The target is a DUF1292 domain-containing protein from Bacillota.

Target sequence: MKKFIDFLERLEENKIYYSLDKIRNDYIMVDIAVPGERWEVEFATDGNIVVERFRSIGDVEGEEAIKDLFDNFSD

Starting minibinder sequence: SIEEFYILLIYNLGGRVIALKAVPEKDADAEFDAAAGLPGVYVVLALVTLDHDDKYDGASSEILRMSSGSPELRRKSEEFLSFLARILKQ

Co-folded model of the target and the binder:
């Protein structure tokens, strides 16, 4: 089965940039950035495929947004 | 039966794989040379071999060429290719 290679070829054919990472044993992750979304598509050595999508919900913000980061996610 | 994949791995300078291609054997050296000529990348050419008759360990890989002599890149690529080989066998 070459689902992994076919998937990457299709990303390239559609001019979708990706990078690969091995975050955990038994998986290779395809990290995909498209307008407004980031996708993590993981291919397991047992043939399992897991997908997670992250969708942007905000507009471009100014420098004051940095304060929100530390106000909300600091210790 | 034996199945072979000539795999081209293209890394950015930060060490992330930004492209992976299976290329025909006859094109492998030319594809490597073309990729290695691009600025800002390291390139690895490998052979992944699948033996579909081997129930224990029918997936293997061998690095054929690298555009960088980095031992770290070789080790990273060997580990990555071992997982890739198992994924392709599925």
């Amino acid at each position: 089965m070459k689902k992994f290679i076919d998937f990457l070829e299709r990303l390239e054919e559609n001019k979708i940039y990706y990078s690969l990472d091995k975050i955990r044993n038994d998986y290779i992750m395809v990290d995909i950035a498209v307008p407004g979304e980031r996708w993590e598509v993981e291919f397991a050595t047992d043939g399992n495929i897991v997908v997670e999508r992250f969708r942007s919900i905000g507009d471009v913000e100014g420098e004051e947004a940095i304060k929100d980061l530390f106000d909300n996610f600091s210790d | 039966s034996i199945e072979e994949f000539y795999i081209l791995l293209i890394y950015n300078l930060g060490g992330r794989v930004i492209a992976l291609k299976a290329v025909p054997e006859k094109d492998a050296d030319a594809e490597f040379d073309a990729a290695a000529g691009l600025p800002g990348v390291y390139v690895v050419l490998a052979l992944v071999t699948l033996d579909h008759d081997d129930k224990y360990d029918g997936a293997s890989s061998e690095i054929l060429r690298m555009s960088s002599g980095s031992p770290e890149l070789r080790r990273k690529s060997e580990e990555f290719l071992s997982f890739l080989a198992r994924i392709l066998k599925q």

Every structure and every effect described here comes from computational prediction, not from measurement.

## Mutant 1: position 20

The binder receives L to I at position 20, and predicted affinity falls steeply. In the parent sequence (the best design so far, here the starting one), L20 lies on strand 2, rests against target L8 and L20, and makes a backbone hydrogen bond to target Y18. The mutant cannot be placed reliably on the target, so its contacts are unknown. Isoleucine is as large as leucine but branches nearer the backbone, which suggests that shape matters here. The parent keeps leucine.

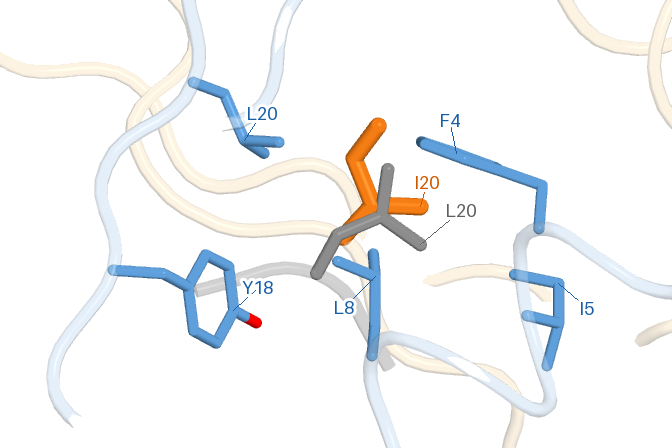
L to I at binder position 20, with the old side chain in gray, the new one in orange, and target F4, I5, L8, Y18 and L20 in blue. Throughout, dashed lines are the polar contacts of just the one model drawn; some don't hold up in repeat predictions, and the text doesn't count them.

## Mutant 2: position 20

With L to F at position 20, the design is predicted to bind worse. Again there is no trustworthy bound arrangement to compare with leucine's contacts to target L8, Y18 and L20. Phenylalanine is nonpolar too, but its rigid ring may be too bulky for this site. Hydrophobic character alone seems insufficient, and the parent sequence stands.

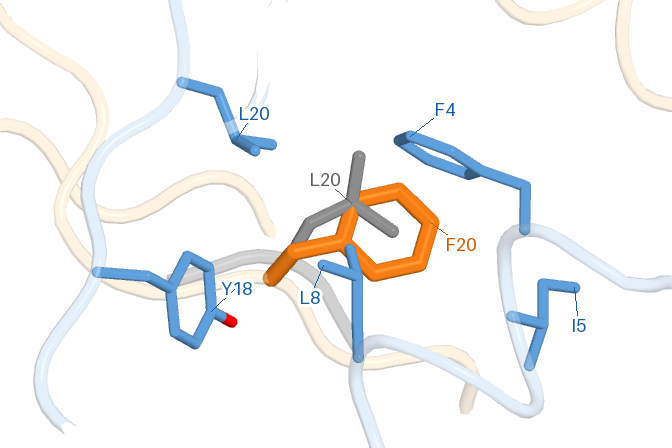
L to F at binder position 20, shown with target F4, I5, L8, Y18 and L20.

## Mutant 3: positions 16, 17 and 19

Strand 2 takes three substitutions: R to K at position 16, V to I at position 17, and A to S at position 19. Predicted affinity rises.

Binder R16 hydrogen-bonds to target S19 and forms salt bridges with target D21 and D31, whereas K16 leans on that serine and bridges only to D21. Binder I17, like the valine, lies against target L20 and pairs with it backbone to backbone. Binder A19 only grazes target E12 and Y18, but the serine hydroxyl can hydrogen-bond to E12. That bond is a plausible contributor, although the substitutions are not separated here. All three enter the parent sequence.

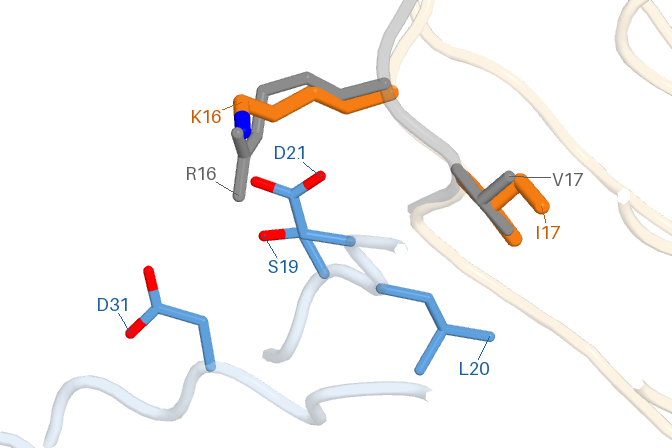
R to K at binder position 16 and V to I at position 17, with target S19, L20, D21 and D31.

## Mutant 4: positions 16 and 79

Combining K to R at position 16 with E to D at position 79 leaves predicted affinity about level. Arginine recovers the hydrogen bond to target S19 and the salt bridge to target D31. On helix 2, binder E79 pairs with the positive charge of target K22, while the shorter aspartate finds no lasting partner. A gain and a loss may cancel, or both may be minor. Neither substitution is kept.

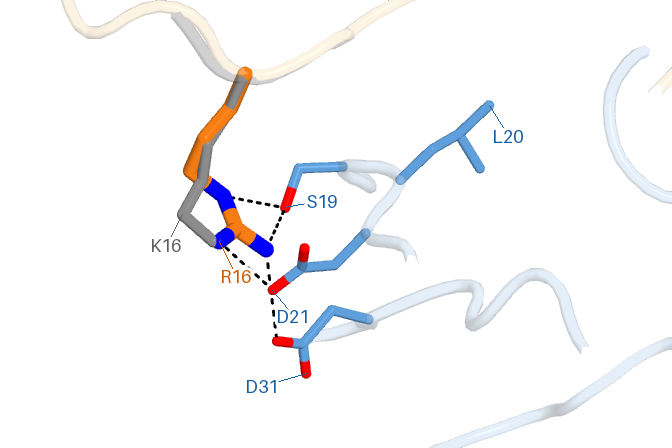
K to R at binder position 16, beside target S19, L20, D21 and D31.

## Mutant 5: position 83

F to H at position 83, on helix 2, is predicted to be tolerated, with little change in binding. Binder F83 sits against target K22 and N25. Histidine keeps both, reaches target I28, and hydrogen-bonds to N25, including its backbone. Elsewhere, binder Q90 loses its hydrogen bond to the backbone of target T45. New polar contacts need not bring a net gain, partly because they replace bonds to water. The parent sequence is unchanged.

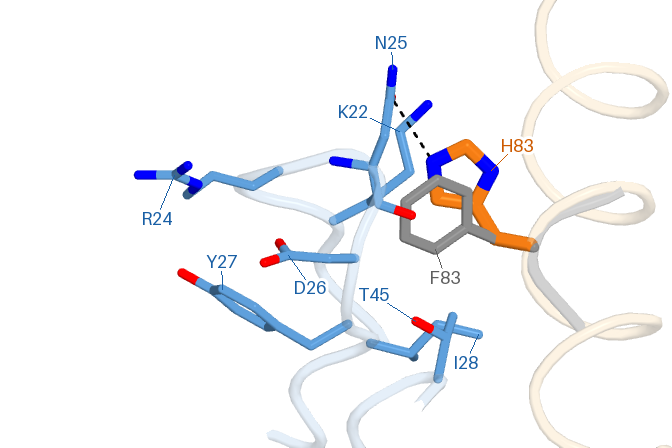
F to H at binder position 83, among target residues including K22, N25 and I28.

## Mutant 6: position 83

The mutant with I in place of phenylalanine, F to I at position 83, is predicted to bind more tightly. Isoleucine preserves the contacts with target K22 and N25 and adds target Y27 and I28. Other binder residues gain neighbors too: L20 meets target F4, and L84 meets target I28. One reading is that a smaller side chain lets the helix settle more snugly than either ring does. I83 is carried forward.

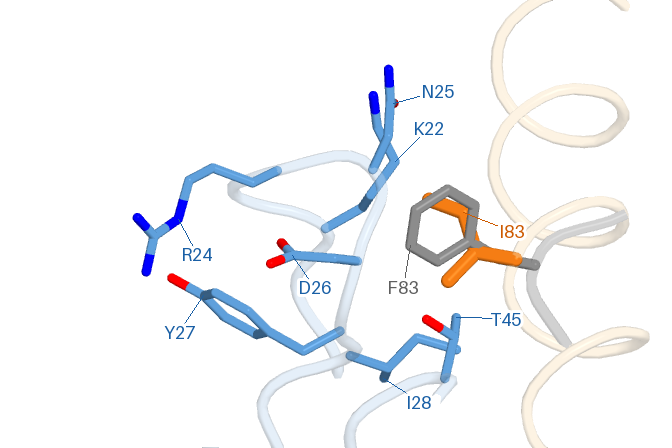
F to I at binder position 83, among target residues including K22, N25, Y27 and I28.

## Mutant 7: positions 16 and 19

Predicted affinity hardly moves with K to R at position 16 and S to A at position 19. In the current parent, binder K16 simply rests on target S19; arginine hydrogen-bonds to it and forms a salt bridge with target D21. Alanine gives up the hydrogen bond to target E12 and only brushes target Y18. This could be an even trade, or neither contact may count for much. The parent sequence stays.

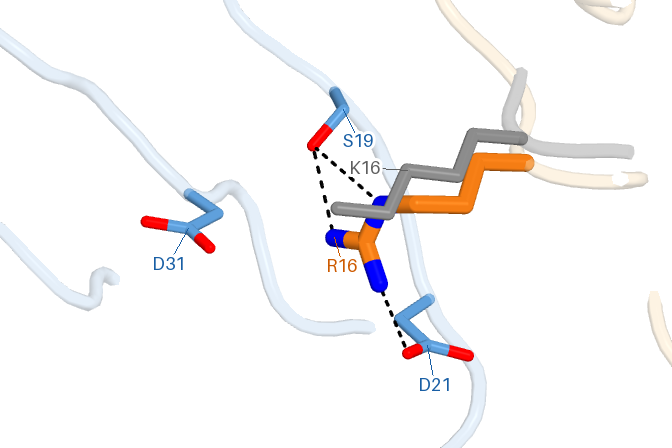
K to R at binder position 16, with target S19, D21 and D31.

## Mutant 8: position 19

On its own, S to A at position 19 is predicted to be roughly neutral. The serine's hydrogen bond to target E12 disappears, leaving faint contact with target E12 and Y18. The bond therefore looks dispensable in this background, which cautions against crediting it with the gain in mutant 3. Serine remains in the parent.

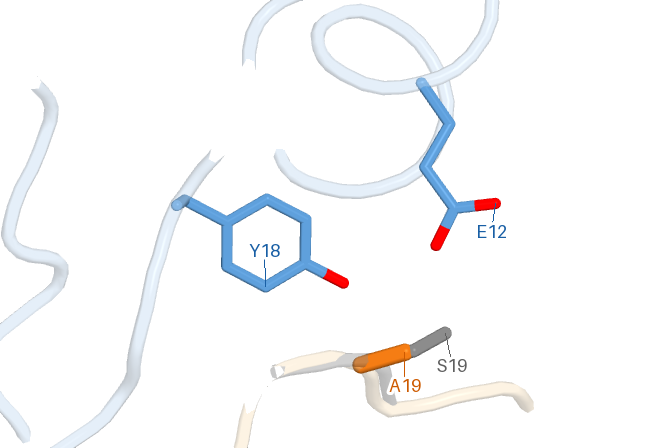
S to A at binder position 19, near target E12 and Y18.

## Mutant 9: positions 7, 16 and 80

This mutant carries I to V at position 7, K to Q at position 16, and F to V at position 80. It is predicted to bind about as well as the parent sequence.

On strand 1, binder position 7 loses a marginal contact with target I5, and on strand 2, Q16 only skims target S19. On helix 2, binder F80 lies against target L20 and I28, whereas valine meets target I23 instead. Binder A22 and L88 also part from target I5, and binder L84 from target I28. The contacts do not explain why so much lost packing costs so little. None of the three substitutions is adopted.

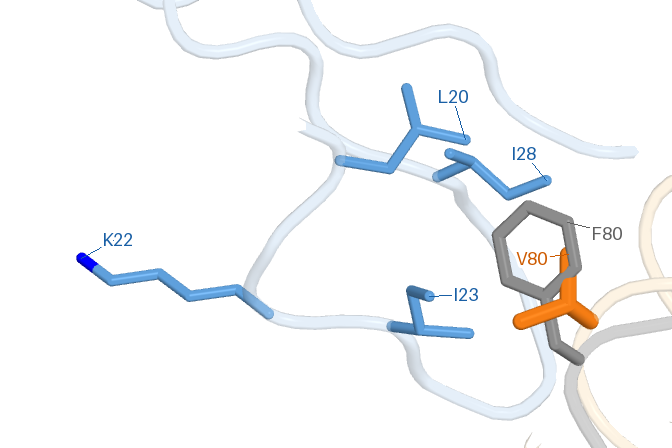
F to V at binder position 80, with target L20, K22, I23 and I28.

## Mutant 10: position 16

K to R at position 16, made alone, has no clear effect on predicted affinity. Where lysine just contacts target S19, arginine's broad guanidinium group hydrogen-bonds to it and bridges to target D21 and D31. Binder A22 meanwhile loses touch with target I5. Salt bridges at a protein surface often yield little because water competes for the charges, and that may apply here. The parent retains lysine.

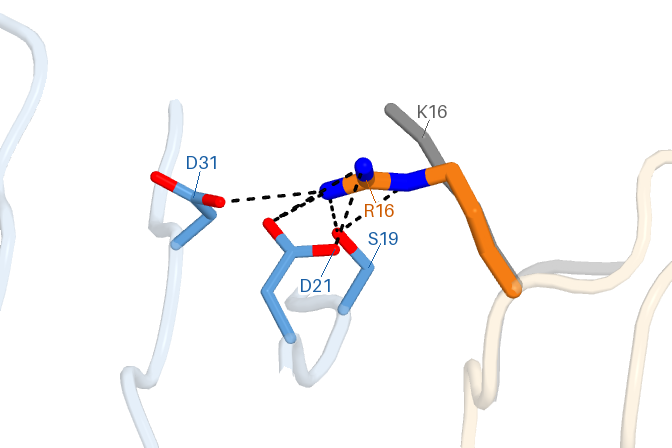
K to R at binder position 16, alongside target S19, D21 and D31.

## Mutant 11: positions 79 and 83

Together, E to D at position 79 and I to T at position 83 are predicted to be advantageous. In this parent, binder E79 scarcely reaches target K22, while D79 lies against it and forms a salt bridge. Binder T83 keeps target K22 and I28 and exchanges target N25 and Y27 for D26. Binder A22 loses target I5, and binder R86 loses a hydrogen bond to the backbone of target N25.

Threonine is branched like isoleucine but smaller and more polar, which may suit this charged loop of the target. Aspartate has no stable contact in mutant 4, where position 83 is phenylalanine, so the two sites may cooperate. Neither substitution can take sole credit, and both join the parent sequence.

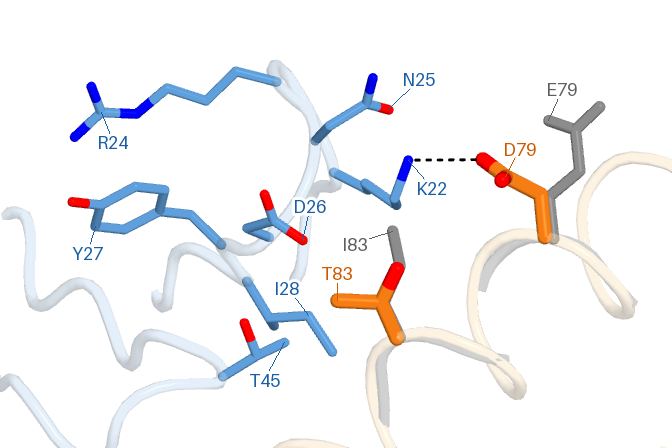
I to T at binder position 83 and E to D at position 79, with target residues including K22, N25, D26 and I28.

## Mutant 12: positions 13 and 48

With L to K at position 13 and V to I at position 48, predicted affinity holds steady. Binder position 13 is in a loop and position 48 is on strand 3. Neither engages the target consistently before or after, which probably accounts for the result, although binder L88 does lose its packing against target K2. The parent sequence stays as it is.

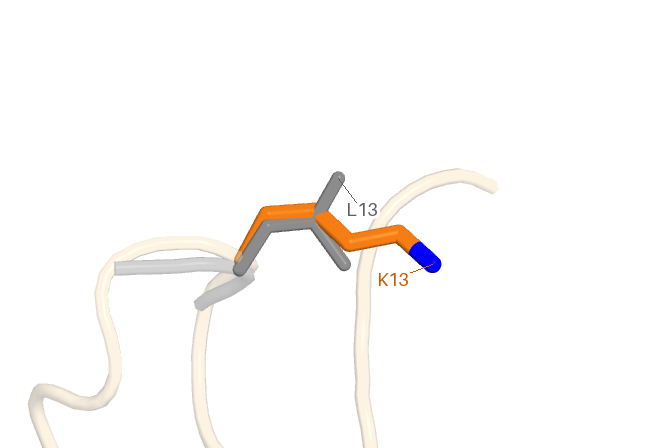
L to K at binder position 13, with no target residue near enough to be shown.

## Mutant 13: position 16

K to R at position 16, now in the parent with D79 and T83, is again predicted to make little difference. Lysine makes only glancing contact with target S19 and D31. Arginine restores the hydrogen bond to that serine and the salt bridges to target D21 and D31. Across several backgrounds, then, this attractive network brings no evident benefit. K16 stays.

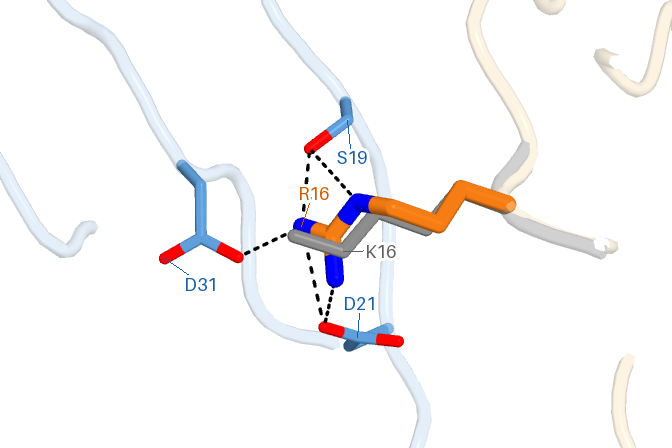
K to R at binder position 16, shown with target S19, D21 and D31.

## Mutant 14: position 80

After F to Y at position 80, the design is predicted to bind more weakly. Phenylalanine contacts the nonpolar target residues L20 and I28. Tyrosine keeps the first but trades I28 for target K22, while binder K16 gains contact with target S19. Losing I28 is unlikely to be the whole reason, since valine also loses it in mutant 9. More plausibly, the added hydroxyl is too polar or too long for this hydrophobic patch. The parent keeps F80.

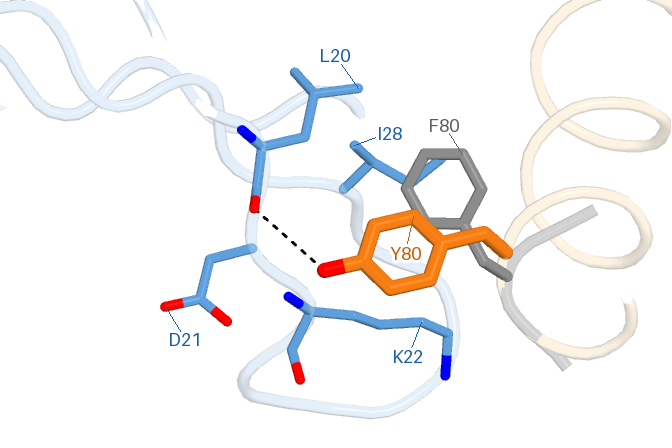
F to Y at binder position 80, with target L20, D21, K22 and I28.

## Mutant 15: position 86

R to K at position 86 is predicted to be tolerated, without a clear gain or loss. Both side chains lie against target T45 from near the end of helix 2. Each is long, flexible and positively charged, so lysine apparently does the same job. Arginine remains in the parent sequence.

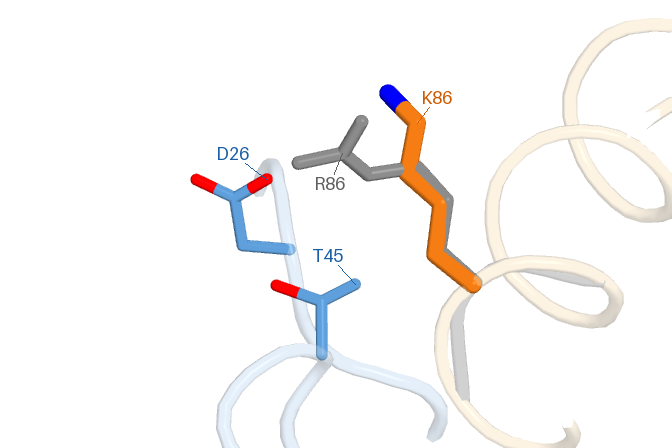
R to K at binder position 86, near target D26 and T45.

## Mutant 16: positions 5, 19 and 20

The substitutions are F to D at position 5, S to T at position 19, and L to H at position 20. Predicted affinity falls sharply.

Binder F5, on strand 1, rests against target K2, and binder S19 hydrogen-bonds to target E12; neither replacement holds a stable contact. Binder L20 touches target F4, L8 and L20 and has its backbone bond to target Y18, but histidine retains only target L20. Binder L88 also lets go of target K2, and binder Q90 of target G47. New contacts from binder K16 to target D31 and from binder T83 to target Y27 do not compensate.

A polar ring in leucine's hydrophobic site is a likely culprit, in line with mutants 1 and 2, but the other substitutions may share the blame. All three are discarded.

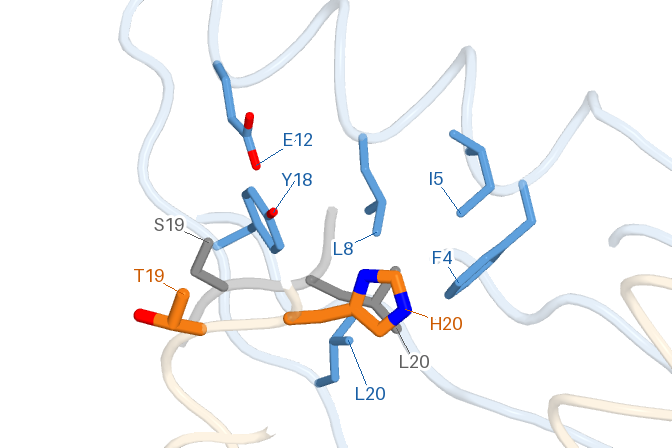
L to H at binder position 20 and S to T at position 19, with target F4, I5, L8, E12, Y18 and L20.

## Mutant 17: position 17

I to V at position 17 leaves predicted affinity essentially where it is. Both residues sit against target L20 and share a backbone hydrogen bond with it. Both also favor a strand conformation, which may matter more than isoleucine's extra carbon. The parent sequence keeps I17.

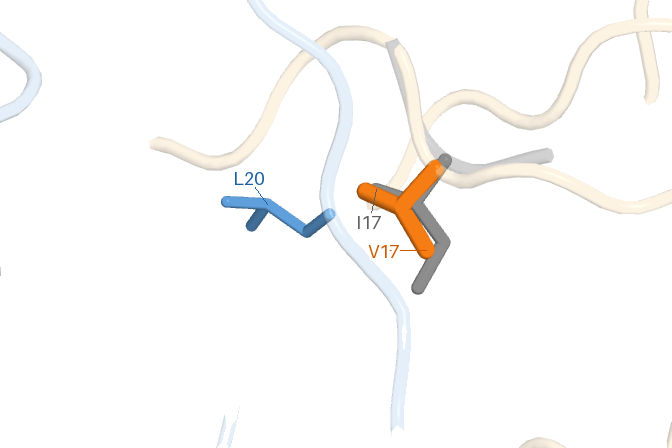
I to V at binder position 17, next to target L20.

## The resulting design

The best design overall is mutant 11, which is predicted to bind far better than the starting sequence. It differs by R to K at position 16, V to I at position 17, A to S at position 19, E to D at position 79, and F to T at position 83, the last by way of isoleucine.

Final sequence: SIEEFYILLIYNLGGKIISLKAVPEKDADAEFDAAAGLPGVYVVLALVTLDHDDKYDGASSEILRMSSGSPELRRKSEDFLSTLARILKQ

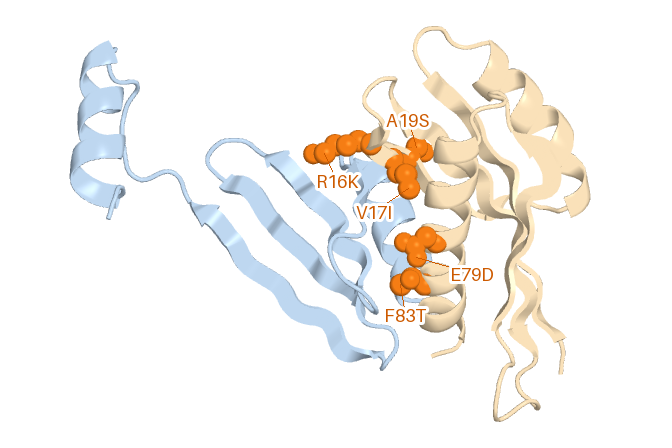
The whole final complex, with the target in pale blue, the binder in pale orange, and side chains that differ from the start as orange spheres.

## What this target wants from a binder

The predictions favor a binder that pairs a strand with the target's strand and covers the nearby hydrophobic surface with a helix. On binder strand 2, valine or isoleucine at position 17 supports the backbone pairing. Leucine at position 20 is the clearest preference, fitting against target F4, L8 and L20.

On helix 2, binder F80, L84, I87 and L88 together cover target F4, I5, L20, I28 and F43, and binder Q90 meets the target loop at T45. On strand 1, binder E3 and F5 engage target K2. Apart from F80, none of these is varied alone, so their roles rest on the modelled contacts. Near target K22, the predictions favor a compact, branched side chain over a ring at binder position 83, with threonine there and aspartate at position 79 the best combination tried.

Binder positions 16 and 86 accept lysine or arginine, and position 19 accepts serine or alanine. The substitutions to avoid are isoleucine, phenylalanine and probably histidine at position 20, and tyrosine at position 80. Overall, predicted affinity seems to depend more on how side chains fit in and beside the hydrophobic patch than on extra hydrogen bonds or salt bridges at positions 16 and 19.